# Designing a nanobody against a stress-response A/B barrel protein

The target was a stress-response A/B barrel domain-containing protein.

Target sequence: MSANLSASLRHVVLFAFKDAAGADEIDAIASDFATLKNAIPAVAGFEWGTNVSPEGLNQGFTHCFTLSFRSVEDRDAYLVHPEHQRFVSTLGGLLEKSLVIDYWAQEE

Starting nanobody, numbered sequentially along its chain: QVQLQESGGGLVQAGGSLRLSCVASGRISSDEIMVWFRQAPGKERKFVAAILNGATNYAESVKGRFTISRDNAKNTVHLQMNSLKPEDTAVYYCHSFNLSTFQEYWGKGTQVTVSS

Backbone model:
């Protein structure tokens, strides 16, 4: 994970895709999501990956995207940005469900 | 199901103002982005403004002239359009998108015509 500790607000997004979603369509979504970090100045950090947990506890979620923001204002600016709107508009036919958690990273 | 109904369009002289309203048939939740788009004749539908709770964003072409606002008690979103120009002539569409469920809804649009 990129350790941008000055940007301590995390926005974590998990996706589960419908069985009918093709692998190429899913890969395109992940690539498109990754472009938002360059298109939206408010994004201070971005990483993602696919589930490699062997426990079988992922509940159908396969993809995890973690964004970091310096403030609530930056997170909100990201959420209403037209590039975010464009990206999200591509998901509705392919997602079975999503799970989103926003939190302030705790110092260890 | 959410239904969206726009109103407030019409004919106005350049430099004038209009206020568009979009009434939702149900409660607009805190995780819904409400958006105004517009489509000029023969052109693609283009982003105008968005609001999520108190956070707003605007297309560069309307920044400083248009203001989006939200009245959750009335399930209504407004677009105040000031200093209107002929290039603002378009059908204006209200759009909602829920960030949790990915459900989206479109209104039928309201015509705005700005004469020189």
């Amino acid at each position: 994970m990129s350790a941008n500790l000055s940007a301590s607000l995390r926005h974590v997004v998990l996706f589960a895709f419908k069985d009918a979603a093709g692998a190429d369509e899913i890969d395109a979504i992940a690539s498109d999501f990754a472009t938002l970090k360059n298109a939206i100045p408010a994004v201070a950090g971005f990483e993602w990956g696919t589930n490699v947990s062997p426990e079988g506890l992922n509940q159908g979620f396969t993809h995890c995207f973690t964004l970091s923001f310096r403030s609530v204002e930056d997170r909100d600016a990201y959420l209403v940005h037209p590039e975010h709107q464009r990206f999200v508009s591509t998901l509705g036919g392919l997602l079975e469900k999503s799970l989103v958690i926003d939190y302030w990273a705790q110092e260890e | 199901q959410v239904q969206l109904q726009e109103s407030g369009g019409g004919l106005v002289q350049a430099g004038g103002s209009l206020r568009l309203s979009c009434v939702a048939s149900g409660r607009i939740s805190s995780d819904e982005i409400m958006v105004w788009f517009r489509q000029a004749p023969g052109k693609e539908r283009k982003f105008v403004a968005a609001i999520l709770n108190g956070a707003t964003n605007y297309a560069e072409s309307v920044k400083g002239r248009f203001t989006i606002s939200r009245d959750n008690a009335k399930n209504t979103v407004h677009l105040q359009m000031n200093s209107l120009k002929p290039e603002d002539t378009a059908v204006y569409y209200c759009h909602s998108f829920n960030l949790s469920t990915f459900q989206e809804y479109w209104g039928k649009g309201t015509q705005v015509t700005v004469s020189s």

All structures and binding effects described here were computed, not measured.

## CDR2 beside target Asp76

The first mutant changed binder Ala55 to Trp, at a CDR2 position that rested against target Asp76. Predicted affinity fell below that of the starting design. No reliable pose emerged, so there were no contacts to interpret, though the indole may simply have been too large for the space.

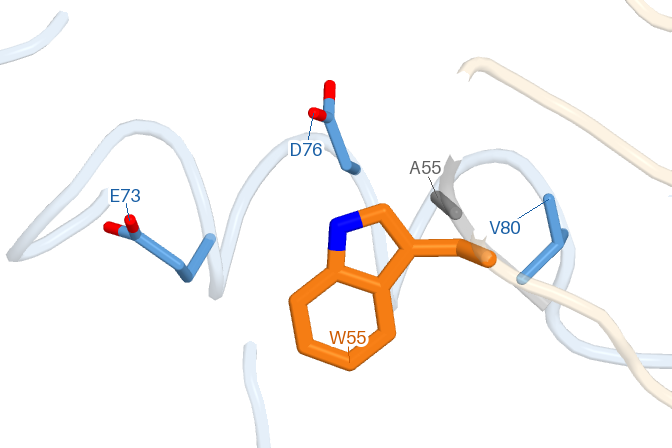
Ala55 to Trp, with the old side chain in gray, the new one in orange, and target Glu73, Asp76 and Val80 in blue. These views use one predicted model apiece and draw its polar contacts as dashes; the text counts only contacts that most of the models share.

## CDR3 and the target surface from Val88 to Ser98

Back on the starting design, CDR3 Phe102 was changed to Leu. The ring had lain against target Val88, Leu91, Leu95 and Ser98. The predicted consequence for complex formation was a gain, and this mutant became the current lead. Leucine kept only Leu95, but binder Ile33, Ala50 and Asn57 now reached target Leu79, Val80 and Pro82, respectively. A smaller hydrophobe probably let the rest of the nanobody settle closer.

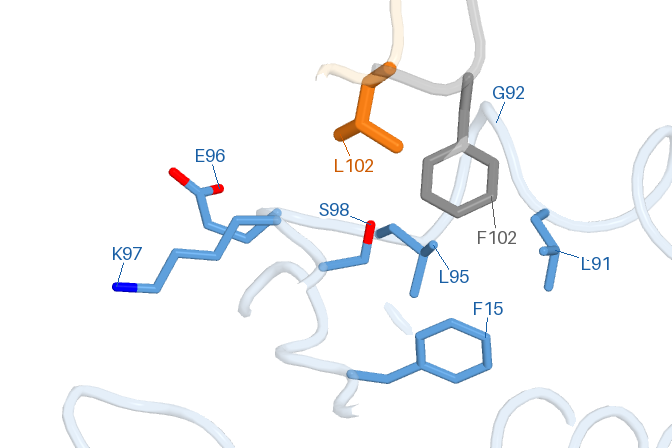
Phe102 to Leu among target Leu91, Leu95, Glu96, Lys97 and Ser98.

Binder Leu99 to Asp replaced a residue that touched target Phe15 and made a backbone hydrogen bond to Ser98. The modelled complex showed essentially unchanged binding, and Leu99 stayed. The aspartate met target Leu79 instead, while binder Asn53 gained a hydrogen bond to target Asp76, so gains and losses may have cancelled.

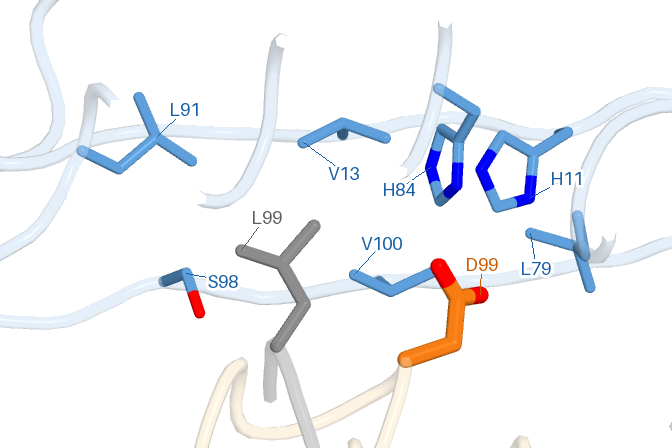
Leu99 to Asp with target Leu79, His84, Leu91 and Ser98.

Binder Leu102 to Asn put an amide where leucine had contacted target Leu95. The mutation greatly weakened predicted binding and was discarded. The complex could not be placed with confidence. Since the two side chains are similar in size, lost hydrophobicity was the likely cause.

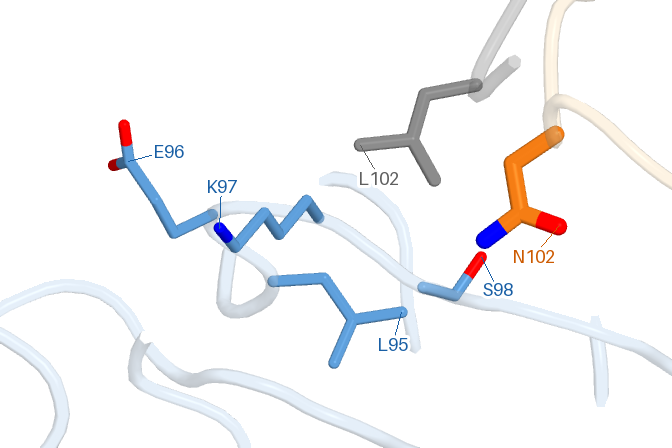
Leu102 to Asn, overlaid on the earlier design's pose, with target Leu95, Glu96, Lys97 and Ser98.

Next came binder Glu104 to Tyr, at a position with no consistent target contact. This mutant was predicted to bind more strongly than the current lead and replaced it. The tyrosine leaned on target Val88. Either that contact or the removal of a charge near a hydrophobic surface could have helped.

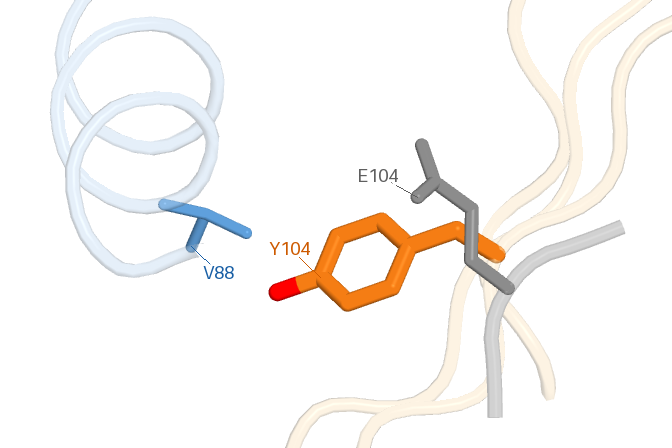
Glu104 to Tyr beside target Val88.

## The helical face from Asp76 to Val88

In CDR2, Asn57 to Gly removed a side chain that lay against target Val80 and Pro82. Computed affinity climbed, and the glycine was carried forward. It only grazed Val80, and binder Tyr104 also eased away from target Val88, so added contacts did not explain the gain. Glycine may have relieved crowding or allowed a more comfortable backbone conformation.

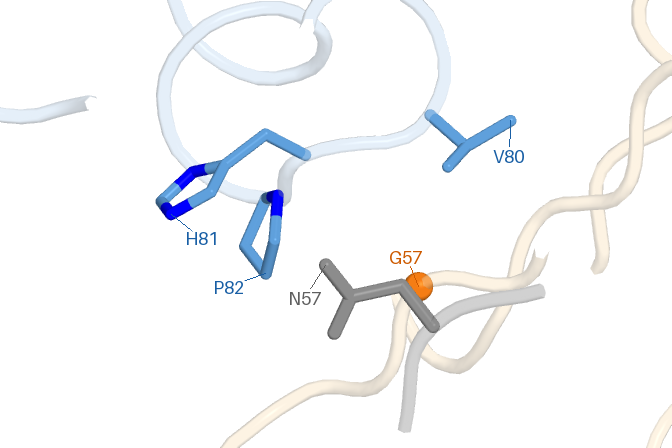
Asn57 to Gly facing target Val80, His81 and Pro82.

In CDR1, Ile33 to His altered a residue resting on target Leu79. The predicted effect on complex formation was a loss, so Ile33 remained. Histidine kept Leu79 and hydrogen-bonded to target Gln85, which binder Ala50 now touched too, but binder Leu52 lost target Asp76. The new bond perhaps failed to repay the cost of burying a polar ring.

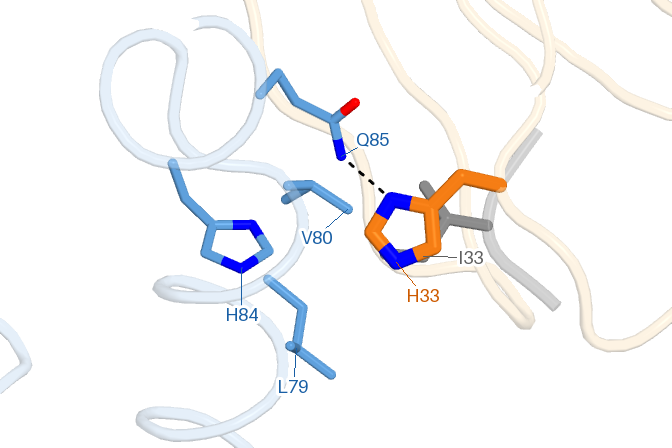
Ile33 to His with target Leu79, Val80, His84 and Gln85.

Binder Tyr104 to Asn removed a ring that by now only brushed target Val88. Following the mutation, modelled binding was about the same, and the current lead kept Tyr104. Asparagine found no steady partner, while binder Leu99 touched target Phe15. This tolerance suggested that the earlier gain at 104 owed something to losing glutamate's charge.

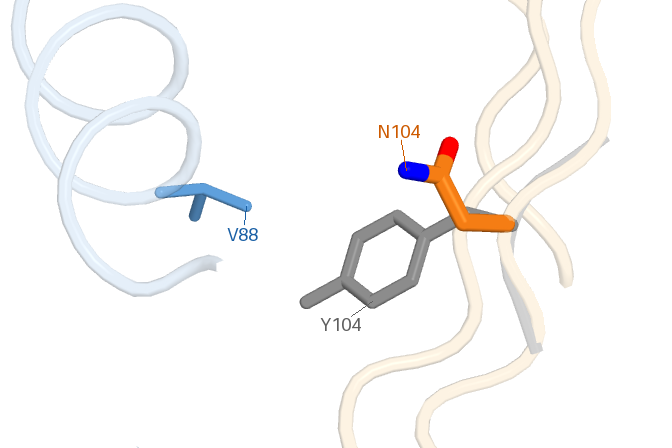
Tyr104 to Asn beside target Val88.

Binder Leu52 to Tyr enlarged a CDR2 side chain lying across target Asp76 and Leu79. It left predicted binding effectively unchanged and was not adopted. Tyrosine held the same partners, and binder Asn53 gained a hydrogen bond to Asp76. Either side chain apparently covered this patch adequately.

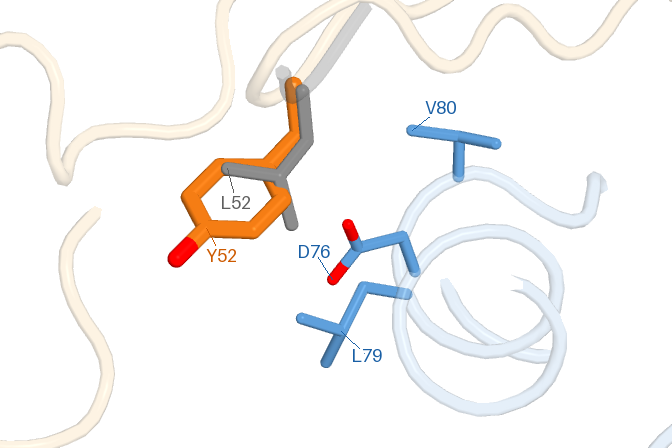
Leu52 to Tyr against target Asp76, Leu79 and Val80.

Binder Tyr58 to Leu changed a residue that only skimmed target Pro82. The mutant was expected to bind about as strongly as the current lead, which was retained. Leucine made the same marginal contact, as one might expect at the rim of an interface.

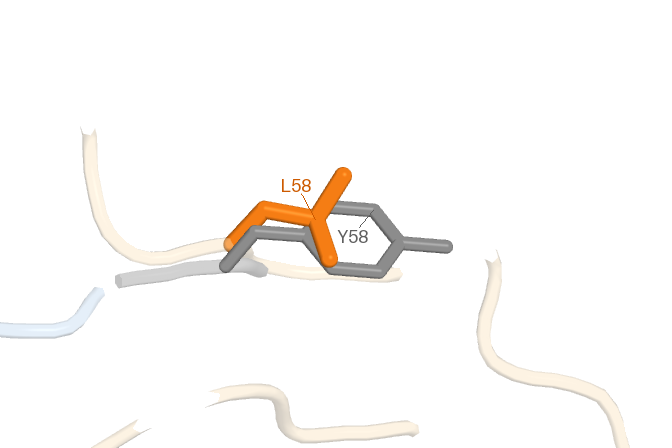
Tyr58 to Leu, with no target residue near enough to be drawn.

Binder Thr56 to Met lengthened a side chain in glancing contact with target Val80. Predicted affinity was preserved, and Thr56 stayed. Methionine engaged Val80 no more closely, and although binder Ala55 now rested on that valine, the extra contact seemed to add little.

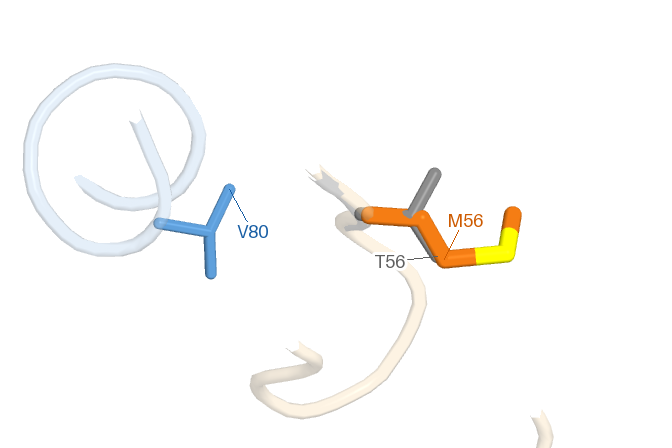
Thr56 to Met near target Val80.

## The contacts at target Leu95 and Gln85

Binder Leu102 to Met exchanged a side chain that now nestled against target Leu95, Glu96 and Lys97. The computed result for complex formation was a loss, and leucine was kept. Methionine made only light contact with Leu95 and Ser98, although binder Asn53 gained its hydrogen bond to target Asp76. Taken with Phe and Asn, this suggested that the site preferred leucine's compact, branched shape as well as its hydrophobicity.

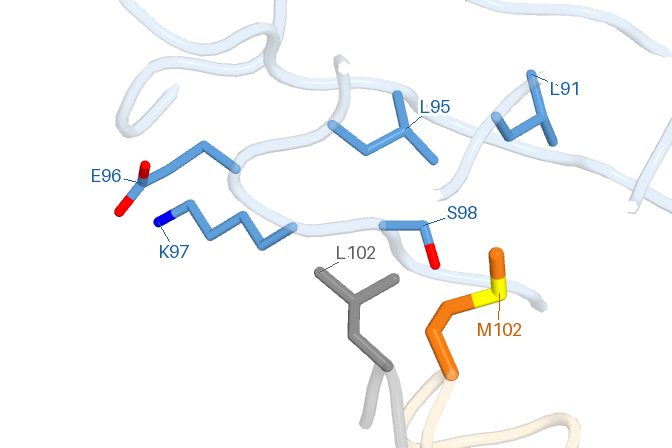
Leu102 to Met among target Leu91, Leu95, Glu96, Lys97 and Ser98.

In CDR1, Val35 to Pro replaced a residue that scarcely reached target Gln85. The complex showed improved binding in the prediction, and this mutant became the current lead. Both Pro35 and binder Ala50 pressed against Gln85, binder Asn53 hydrogen-bonded to target Asp76, and binder Tyr104 met target Leu91. Such widely spread changes suggested that the rigid ring adjusted the seating of the whole binding face.

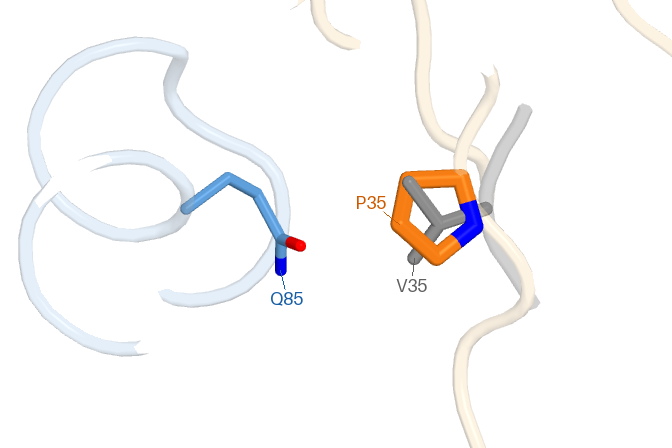
Val35 to Pro beside target Gln85.

Binder Pro35 to Ser swapped the ring lying on target Gln85 for a small polar side chain. It sharply weakened predicted binding, so proline stayed. Serine hardly touched Gln85, and binder Ala50 lost that contact. The hydrogen bonds from binder Asn53 to target Asp76 and from the binder's Leu99 backbone to target Ser98 also disappeared. Serine probably supplied neither the nonpolar bulk nor the restraint of proline.

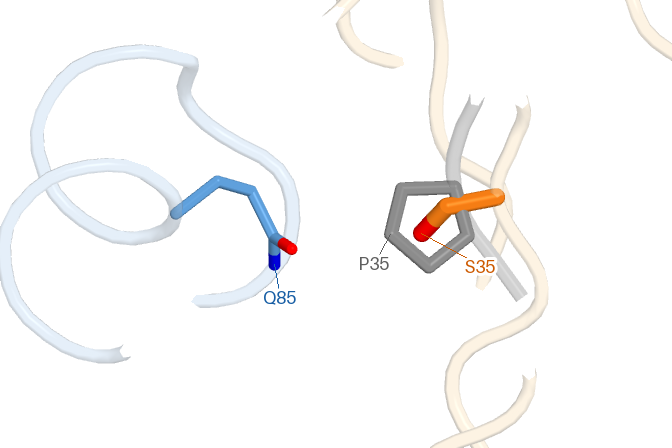
Pro35 to Ser beside target Gln85.

## CDR2 over target Val80

Binder Gly57 to Met added a long side chain where glycine had just grazed target Val80. Predicted affinity dropped steeply, and glycine was retained. Methionine contacted target Val80, His81 and Pro82, but binder Ala50, Asn53 and Tyr104 lost their respective holds on target Gln85, Asp76 and Leu91. It probably acted as a wedge, gaining local contacts at the expense of the wider interface.

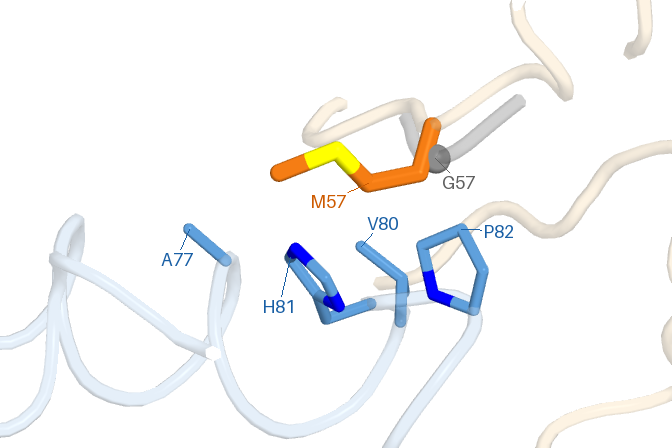
Gly57 to Met with target Ala77, Val80, His81 and Pro82.

Binder Thr56 to Ser trimmed a methyl group from a residue at the fringe of target Val80. The modelled mutation made no real difference to complex formation and was not carried forward. Serine's contact was equally faint, and its neutrality, like methionine's, suggested that this side chain contributed little.

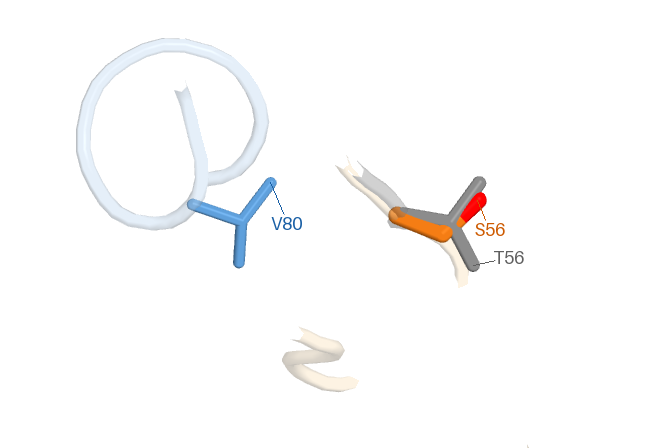
Thr56 to Ser near target Val80.

Binder Gly57 to Arg introduced a long, charged side chain where glycine lay just within reach of target Val80. The complex showed severely impaired binding in the prediction, and the current lead stood. No dependable pose was available to explain this, but crowding would fit the preference for glycine over Asn and Met as well.

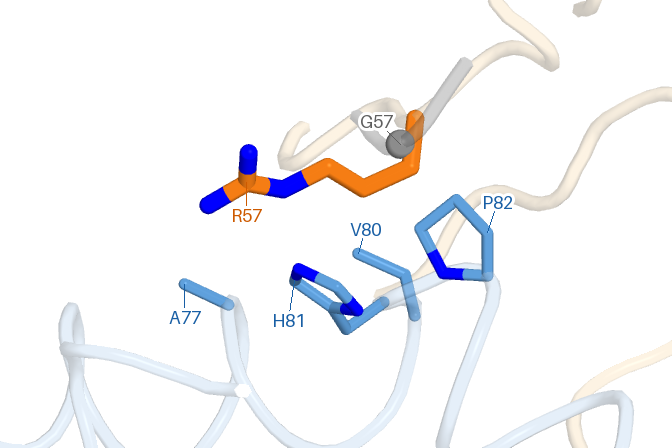
Gly57 to Arg with target Ala77, Val80, His81 and Pro82.

## The whole interface

The best design combined Val35 to Pro, Asn57 to Gly, Phe102 to Leu and Glu104 to Tyr. It was predicted to bind far better than the starting nanobody, and its interface was modelled with confidence.

Final sequence: QVQLQESGGGLVQAGGSLRLSCVASGRISSDEIMPWFRQAPGKERKFVAAILNGATGYAESVKGRFTISRDNAKNTVHLQMNSLKPEDTAVYYCHSFNLSTLQYYWGKGTQVTVSS

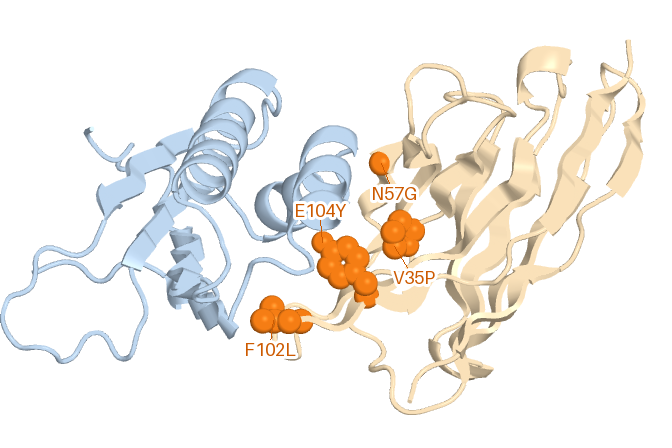
The final complex, with the target in pale blue, the binder in pale orange, and side chains that differ from the start as orange spheres.

The predictions favored a binder that sat close against the target's helical face. Binder Ile33 and Leu52 covered target Leu79, while Leu52, Ala55 and the hydrogen-bonding Asn53 met target Asp76. Binder Pro35, Phe47 and Ala50 surrounded target Gln85, and Phe37 and Phe97 rested on target Ser89 and Val88, respectively. Further along CDR3, the Leu99 backbone bonded to target Ser98, Leu102 lay along target Leu95 to Lys97, and Tyr104 hydrogen-bonded to the target backbone at Val88, Leu91 and Gly92.

Among the binder residues tried, the predictions favored proline at 35, glycine at 57, leucine at 102, isoleucine over histidine at 33, and a small side chain at 55. At 104 they preferred tyrosine to glutamate, although uncharged asparagine did as well before Pro35 was introduced. Positions 52, 56, 58 and 99 tolerated the substitutions made. The changes to avoid were bulk at 55 or 57 and polar replacements at 33, 35 or 102. Extra contacts at a single residue were a poor guide to predicted affinity, which seemed to depend more on letting the whole binding face fit.